# Reviewing a nanobody interface on ribosomal protein bS20

A methionine near the C-terminus stands out in this site, a flexible, greasy side chain on a helical surface rich in lysine and alanine. The target is bS20, a protein of the small ribosomal subunit, from the Terrabacteria group, and the binder is a 121-residue nanobody (VHH). All structures and effects described here were predicted by computer and judged at the binding interface, and none was measured.

Target sequence: MPNIKSAIKRVKTNASANAQNSHTKSTMRTAVKKAENASLNNEENAKELLQSAIKQVDKAASKGLIHKNTAARKKAQLMKKA

Starting nanobody: QVQLQESGGGLVQAGGSLRLSCAASGRTFSIQQIGWFRQAPGTEREFVAAITWSSGSTYYADSVKGRFTISIDKAKNTVYLQMNSLKPEDTAVYYCAALARLSSSGYGVYWGQGTQVTVSS

Backbone model:
């Protein structure tokens, strides 16, 4: 019966959209944590990680996953580490 | 490249006021936000206040809310920090910093040289 494959496809499509949004927020949080830790430990790549973290914060804000005020606050904290 | 120059620091008695200025020059069109930070000897640099260049939206550290006001004069490319009800704990070197967009995916953080604020009891 092909109807089971169609139902599975619809469930996978909804789960994929939710997973992408969760992945974007998780990637942002991980990037921020990595940048902060690298700065605290004076790692050679701290500046590069700060760049990546700011990019991920802006990406999450542009997708509406965090408020623009939250994005501005996170960027200010990252600027402190630069 | 963005260049920042702080001014307005000095010695003031507790309860007094000072206004700091942060004059920006260079590629000022690229600035996304300006923040004020401070550092006392033997401590980590602390966030004080920030303002978004385009919208004028502000954000403050809890320790300065109600006492400090950040503002912007876009025509002069200058950000101000009005500091009222100053306490000895506010004694620090104050820095302004700019977050600027350099290209499609790049960002730069540019710091001023700092201005000393000393609050005597």
């Amino acid at each position: 019966m092909p109807n089971i494959k169609s139902a599975i496809k619809r469930v996978k499509t909804n789960a994929s959209a939710n997973a992408q949004n969760s992945h974007t927020k998780s990637t942002m949080r991980t990037a921020v944590k990595k940048a902060e830790n690298a700065s605290l430990n004076n790692e050679e790549n701290a500046k590069e990680l700060l760049q990546s973290a700011i990019k991920q914060v802006d990406k999450a804000a542009s997708k509406g996953l965090i408020h623009k005020n939250t994005a501005a606050r996170k960027k200010a904290q990252l600027m402190k580490k630069a | 490249q963005v260049q920042l120059q702080e001014s307005g620091g000095g010695l003031v008695q507790a309860g007094g006021s000072l206004r700091l200025s942060c004059a920006a020059s260079g590629r000022t069109f690229s600035i996304q936000q300006i923040g004020w930070f401070r550092q006392a000897p033997g401590t980590e640099r602390e966030f004080v206040a920030a303002i978004t260049w385009s919208s004028g939206s502000t954000y403050y550290a809890d320790s300065v809310k109600g006492r400090f006001t950040i503002s912007i004069d876009k025509a002069k490319n200058t950000v101000y920090l009005q500091m009222n009800s100053l306490k000895p704990e506010d004694t620090a070197v104050y820095y302004c910093a700019a977050l600027a967009r350099l290209s499609s995916s790049g960002y730069g953080v540019y710091w001023g040289q700092g201005t000393q604020v000393t609050v005597s009891s």

Numbering runs sequentially along each chain and follows no antibody scheme. At the start, binder Gln33, Phe37, Leu99 and Val109 surrounded that methionine, target Met79. Binder Phe47 and Tyr59 rested on target Ala76 and Arg73 respectively, while binder Tyr107 lay across target Ile54 and Lys55. Every swap was made in the nanobody, and each design was compared with the reference, the best sequence up to that point.

## Design 1

L99G and Y107A, both in CDR3, brought a large predicted loss. Binder Leu99 had packed against target Ile54, Lys75 and Met79. Binder Tyr107 had covered target Ile54 and Lys55 and hydrogen-bonded to Asp58 and, through its backbone, to Gln51. The variant could not be docked reliably, perhaps because so much nonpolar surface went at once.

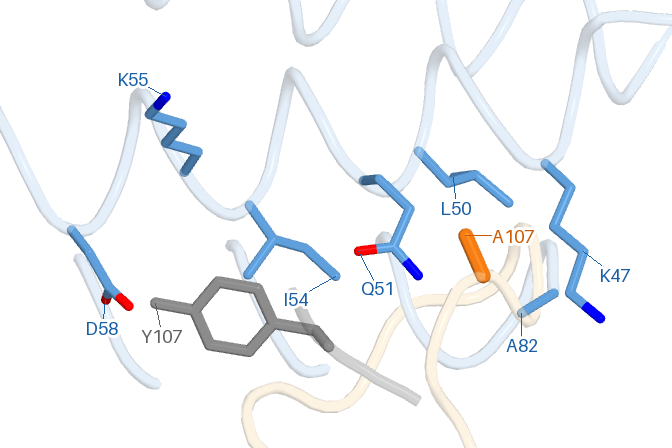
Y107A overlaid on the reference pose, with the old side chain gray, the new one orange, and target residues including Gln51, Ile54, Lys55 and Asp58 blue. Dashes in these pictures mark polar contacts in a single prediction; some don't hold up in repeat predictions, and the text doesn't count them.

## Design 2

With G35P in CDR1 and S105P in CDR3, the modelled interface deteriorated sharply. Binder Gly35 had only grazed target Met79, and binder Ser105 had just reached target Gln51 and Lys55. Such faint contacts do not explain why no dependable pose emerged, though proline's rigid ring may have distorted the backbone.

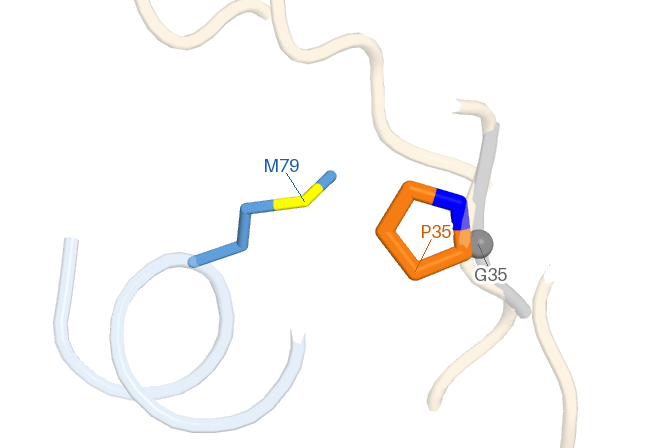
G35P placed on the reference pose, near target Met79.

## Design 3

Q33W and L99Y were expected to hurt badly. Binder Gln33, in CDR1, had hydrogen-bonded to the backbone of target Ala72 and shared target Lys75 and Met79 with binder Leu99. The model found no settled placement, and two large rings may have crowded that shared patch.

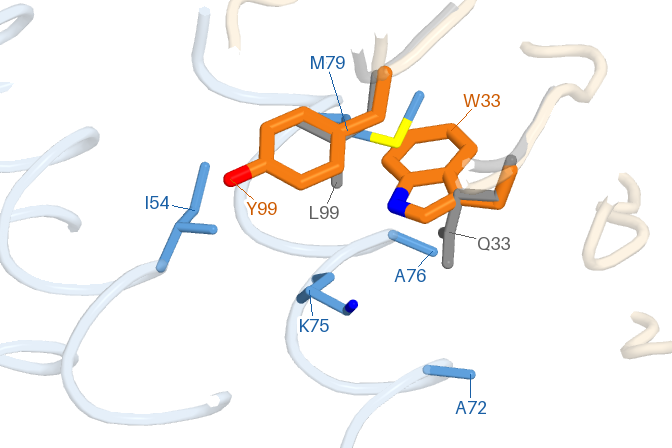
Q33W and L99Y on the reference pose, beside target Ile54, Ala72, Lys75 and Met79.

## Design 4

The CDR3 swaps L99I, R101M and G106L made binding far less likely, by the model, and left the pose uncertain. Binder Arg101 and Gly106 had been at the fringes of target Asp58 and Gln51. Methionine removed a positive charge near the aspartate, leucine restricted a flexible glycine position, and isoleucine moved a branch toward the backbone at the Met79 patch. Any of these could have contributed.

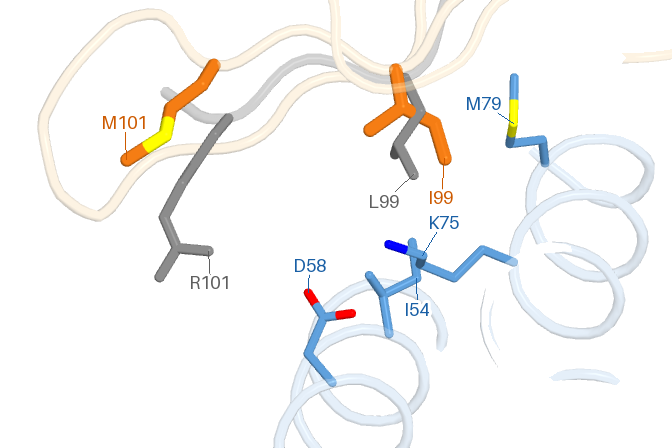
L99I and R101M overlaid on the reference pose, with target Ile54, Asp58, Lys75 and Met79.

## Design 5

S57W in CDR2 and S105K in CDR3 gave a predicted gain. Binder Ser57 had made no lasting contact, whereas tryptophan packed on target Asn69 and Ala72. Alanine's small side chain leaves room for a broad ring to lie against a helix, which suggests why. Binder Lys105 stayed as peripheral as the serine, and binder Gln32 gained a hydrogen bond to target Lys75. Both swaps were carried into the new reference.

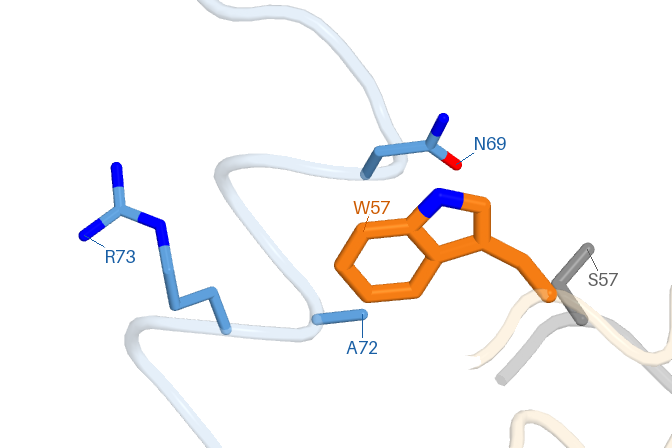
S57W beside target Asn69, Ala72 and Arg73.

## Design 6

Y59Q in CDR2, paired with Y107F, produced a steep predicted loss and no trustworthy pose. Glutamine replaced the binder ring that had rested on target Arg73, while phenylalanine lacked the hydroxyl that could bond to target Asp58. Losing the flat surface against arginine was a plausible cause, but the swaps were not separated.

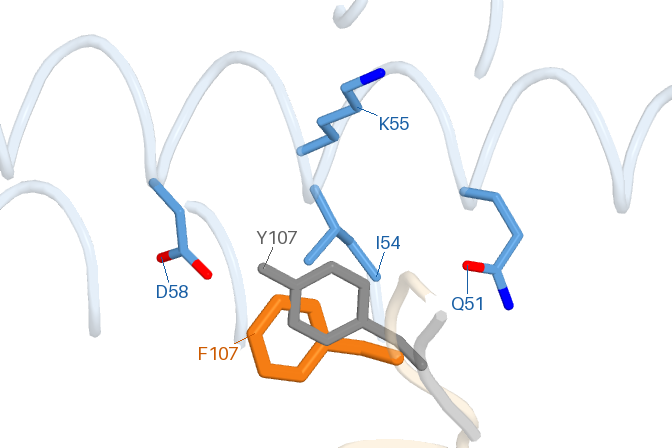
Y107F set on the reference pose, near target Gln51, Ile54, Lys55 and Asp58.

## Design 7

The modelled interface improved with Q33L and Y59F. Binder Leu33 gave up the hydrogen bond to the backbone of target Ala72 but packed on Ala72, Lys75, Ala76 and Met79. Binder Phe59 kept the tyrosine's contact with target Arg73 and added both alanines. Nonpolar side chains seemed to suit this stretch of methyl groups, and binder Leu99 also gained packing on target Ile54. This design became the reference.

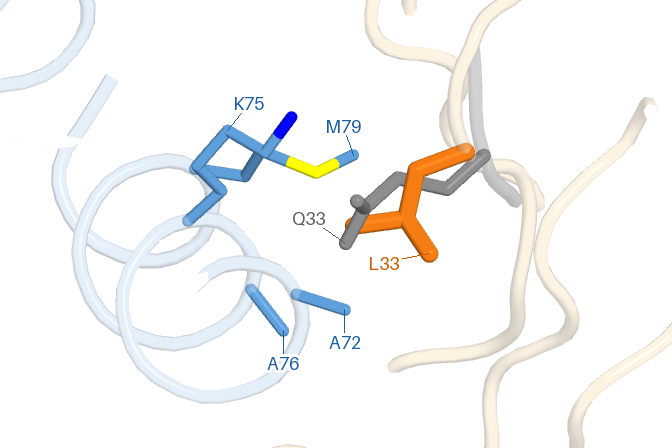
Q33L among target Ala72, Lys75, Ala76 and Met79.

## Design 8

F59L, L99I and G108M were expected to do considerable harm. Binder position 59 lost the ring covering target Ala72, Arg73 and Ala76, position 99 changed shape beside target Met79, and a long side chain replaced a CDR3 glycine that had brushed target Gln51. Without a reliable complex, the cause remained open.

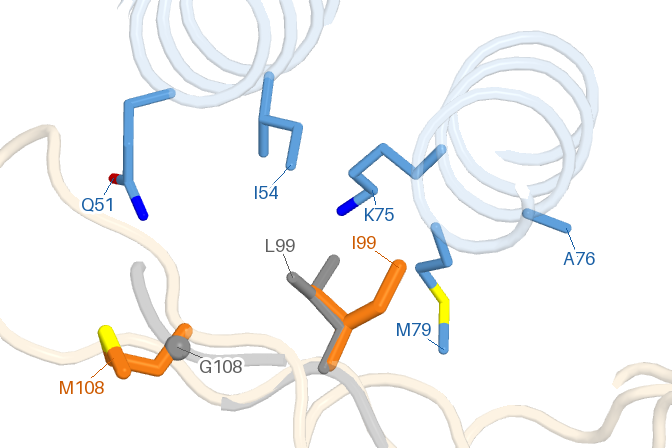
L99I and G108M on the reference pose, with target Gln51, Ile54, Lys75 and Met79.

## Design 9

L33Y with R101H left the nanobody much less likely to bind, by the model, and without a convincing placement. Tyrosine may have been too bulky for the space binder Leu33 filled between target Ala72 and Met79. Binder Arg101 had by now formed a salt bridge with target Asp58, which a shorter, mostly neutral histidine would struggle to replace.

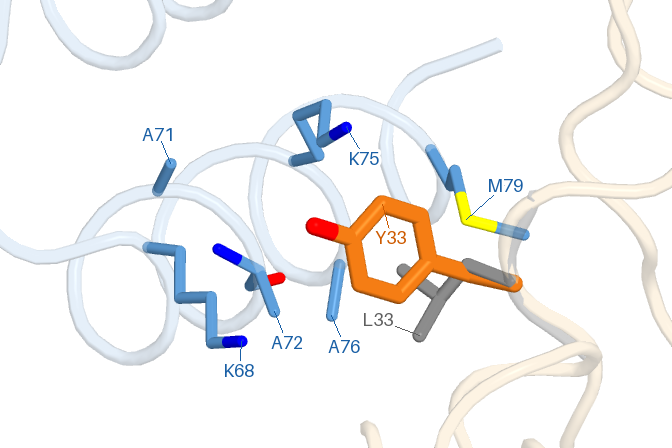
L33Y superposed on the reference pose, beside target Ala72, Lys75, Ala76 and Met79.

## Design 10

A large predicted loss followed Y107S and V109L in CDR3. Serine could hardly cover target Ile54, Lys55 and Asp58 as the binder's tyrosine had, and leucine added bulk where binder Val109 met target Met79 and Ala82. The pose was too uncertain to show which mattered.

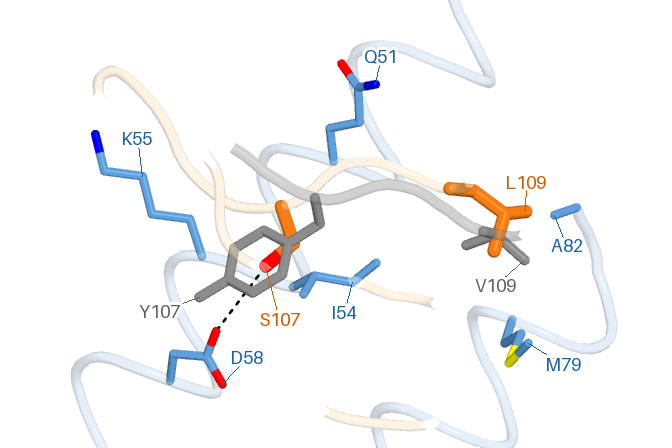
Y107S and V109L with target Ile54, Lys55, Asp58, Met79 and Ala82.

## Design 11

L33I and Y107F were expected to hurt, though less severely than the earlier losses. Binder Ile33 kept target Ala72, Lys75 and Met79 but lost Ala76. Binder Phe107 held target Ile54 and the backbone bond to Gln51, while losing Lys55 and Asp58. Elsewhere, binder Phe59 reached target Asn69, but binder Phe47 left target Ala76 and binder Trp57 left target Ala72 and Arg73. The spread of changes suggested that the whole nanobody had shifted.

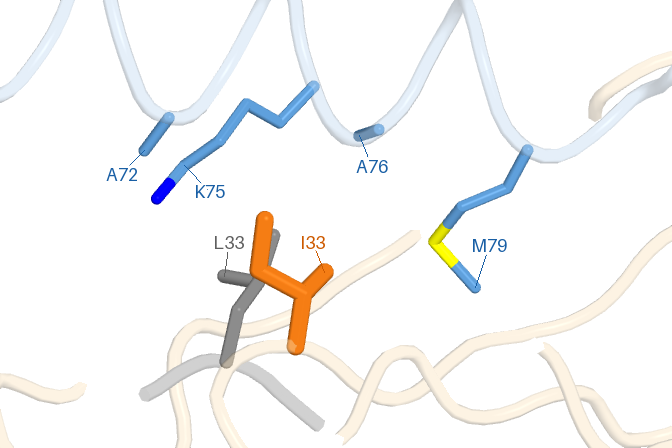
L33I next to target Ala72, Lys75, Ala76 and Met79.

## Design 12

Under L99I and G108L, the modelled interface deteriorated greatly and no firm pose remained. Binder Gly108 had scarcely met target Gln51, so its value may have lain in shaping the loop. Isoleucine might also have fitted target Ile54, Lys75 and Met79 less well than leucine, but every L99I design so far had replaced a nearby glycine too.

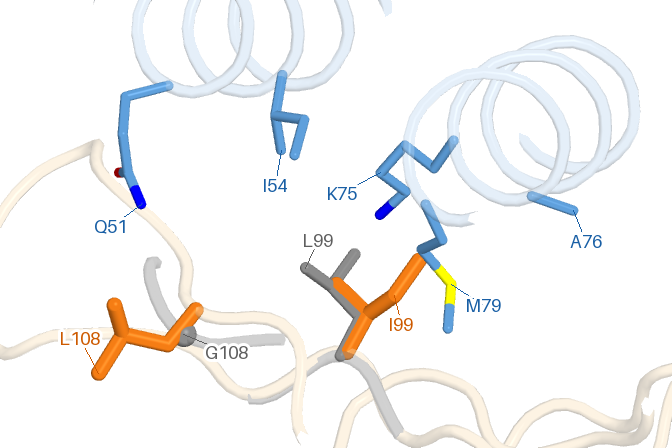
L99I and G108L laid on the reference pose, near target Gln51, Ile54, Lys75 and Met79.

## Design 13

L33I, L99G and G108N resulted in a heavy predicted loss. Two binder leucines that had packed on target Lys75 and Met79 were altered, one losing its side chain entirely, and the glycine near target Gln51 was replaced. Thinner packing around the methionine could explain why the model failed to place this variant securely.

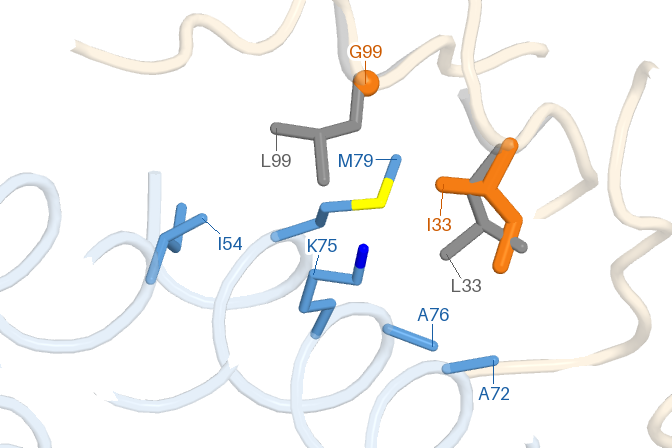
L33I and L99G on the reference pose, with target Ile54, Ala72, Lys75 and Met79.

## Design 14

Q32N in CDR1, with the reversion W57S, made binding much less likely, by the model. Binder Asn32 hydrogen-bonded to target Lys75, which the glutamine had only skimmed in this reference. Binder Ser57, however, kept none of the tryptophan's packing on target Asn69, Ala72 and Arg73, and binder Leu33 lost target Ala76. Read with design 5, this pointed toward the tryptophan as useful, without isolating it.

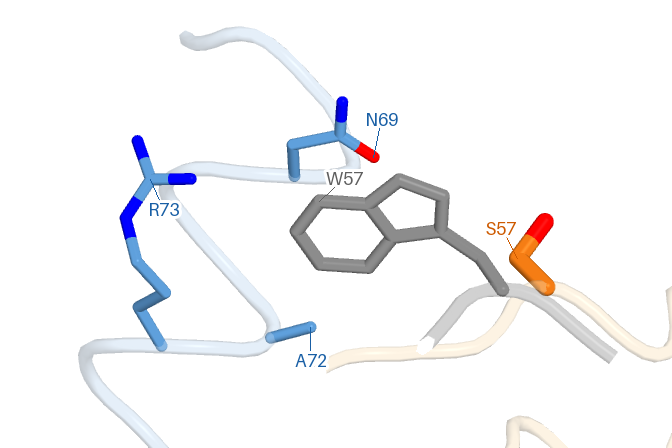
W57S opposite target Asn69, Ala72 and Arg73.

## Design 15

L33Q, R101K and Y107F were expected to help. Binder Gln33 regained its bond to the backbone of target Ala72 and packed on Ala72, Lys75 and Met79, though not Ala76. Binder Lys101 preserved the salt bridge to target Asp58. Binder Phe107 lost both of the tyrosine's hydrogen bonds yet still covered target Ile54, Lys55 and Asp58, so the hydroxyl appeared dispensable here.

In the binder's framework, Arg45 gained packing on target Lys80 and a hydrogen bond to its backbone, and Trp111 bonded to the backbone of target Ala82. Better anchoring at the target's C-terminus may have contributed. All three swaps passed into the reference.

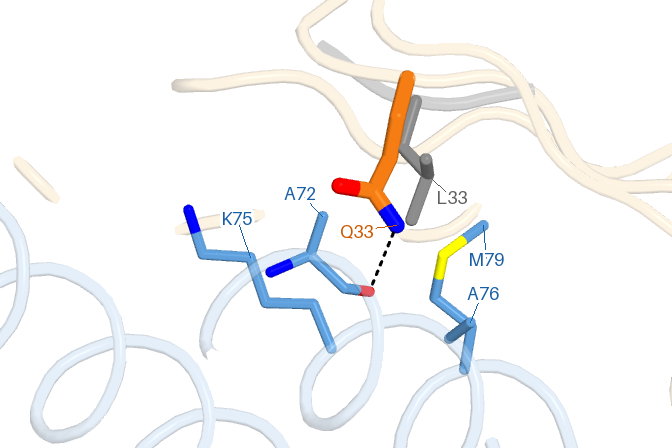
L33Q beside target Ala72, Lys75, Ala76 and Met79.

## Design 16

T52D in CDR2 and L99E led to a major predicted loss, with no credible pose. Binder Thr52 had only just touched target Ala72. Although acids might seem suited to a lysine-rich target, glutamate replaced a leucine lying against target Ile54 and Met79, where burying a charge would probably be costly.

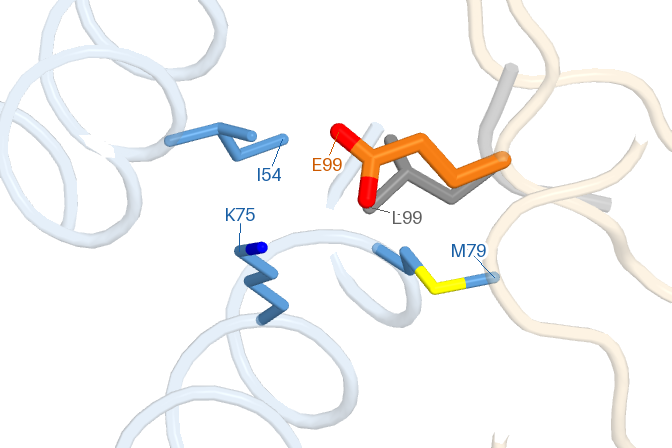
L99E overlaid on the reference pose, among target Ile54, Lys75 and Met79.

## Design 17

The modelled interface worsened drastically with Q32D, Q33A and F107L. Aspartate shortened and charged the binder residue that had bonded to target Lys75, alanine could not make glutamine's bond to target Ala72, and leucine offered less surface to target Ile54, Lys55 and Asp58. No clear pose was available to distinguish these effects.

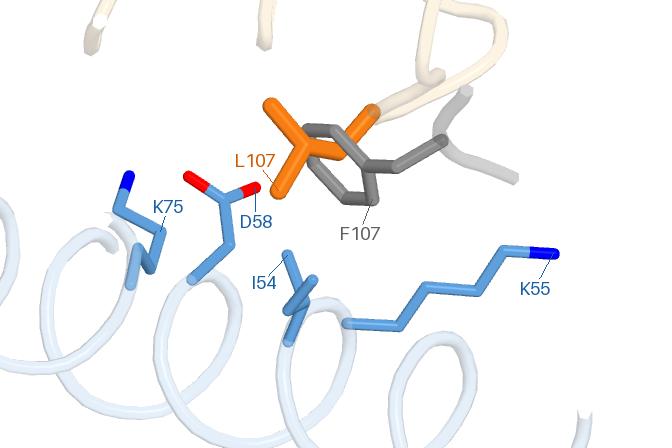
F107L with target Ile54, Lys55, Asp58 and Lys75.

## Design 18

Q32E and F59Y were expected to hurt greatly. Binder Glu32 turned a hydrogen bond with target Lys75 into a salt bridge, but it sat close to the like-charged target Asp58, and binder Lys101 lost its own bridge to that aspartate. Repulsion may have outweighed the new pairing. Binder Tyr59 kept target Ala72 and Arg73 while trading Ala76 for Asn69. Binder Trp57 moved from target Arg73 to Lys68, and binder Arg45 stopped packing on target Lys80.

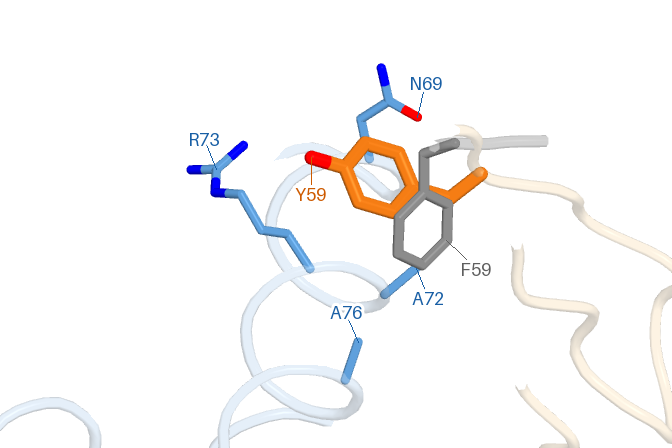
F59Y near target Asn69, Ala72, Arg73 and Ala76.

## Design 19

G35P, A97V and F107W caused a large predicted loss and left the docking unresolved. Binder Gly35 and Ala97, the latter in CDR3, had both been at the edge of target Met79, so larger residues may have crowded it. Tryptophan may also have overfilled the phenylalanine's place on target Ile54, Lys55 and Asp58.

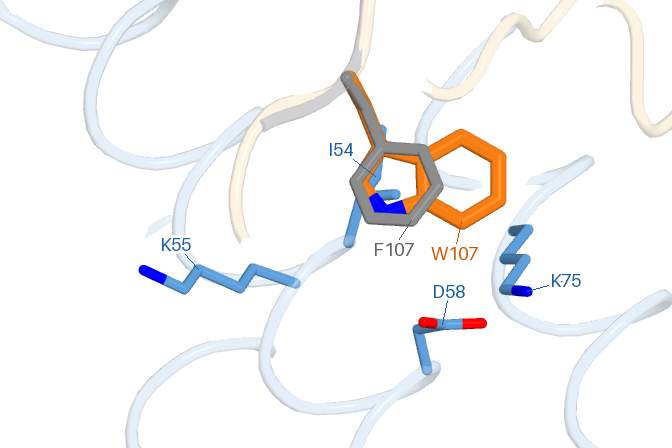
F107W placed on the reference pose, beside target Ile54, Lys55, Asp58 and Lys75.

## The resulting complex

Design 15 was the best overall, with a confidently modelled interface and a large predicted gain over the start. It carried S57W, Y59F, R101K, S105K and Y107F.

Final nanobody: QVQLQESGGGLVQAGGSLRLSCAASGRTFSIQQIGWFRQAPGTEREFVAAITWSSGWTFYADSVKGRFTISIDKAKNTVYLQMNSLKPEDTAVYYCAALAKLSSKGFGVYWGQGTQVTVSS

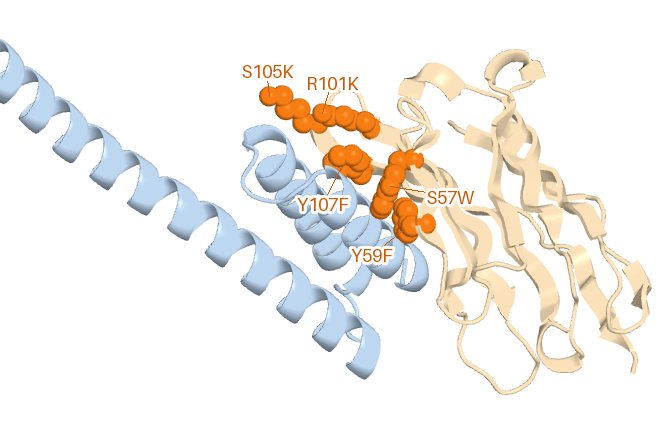
The whole final complex, with the target pale blue, the binder pale orange and the side chains that differ from the start as orange spheres.

## What this target wants from a binder

The predictions favored a snug, largely nonpolar surround for target Met79, supplied by binder Phe37, Leu99 and Val109, with glutamine or leucine at binder position 33. They favored aromatic rings on either side: binder Trp57, Phe59 and Phe47 along target Asn69, Ala72, Arg73 and Ala76, and phenylalanine or tyrosine at binder 107 over target Ile54 and Lys55.

The preferred polar contacts were a lysine or arginine at binder 101 for target Asp58, a neutral Gln32 on the binder for target Lys75, and bonds from binder Arg45 and Trp111 to the target's C-terminal backbone.

The model disfavored designs that replaced binder Leu99, put an aromatic ring at 33 or an acid at 32, removed the rings at 57, 59 or 107, or replaced the glycines at 35, 106 or 108. Because every design combined swaps, these cautions remain inferences about the individual positions.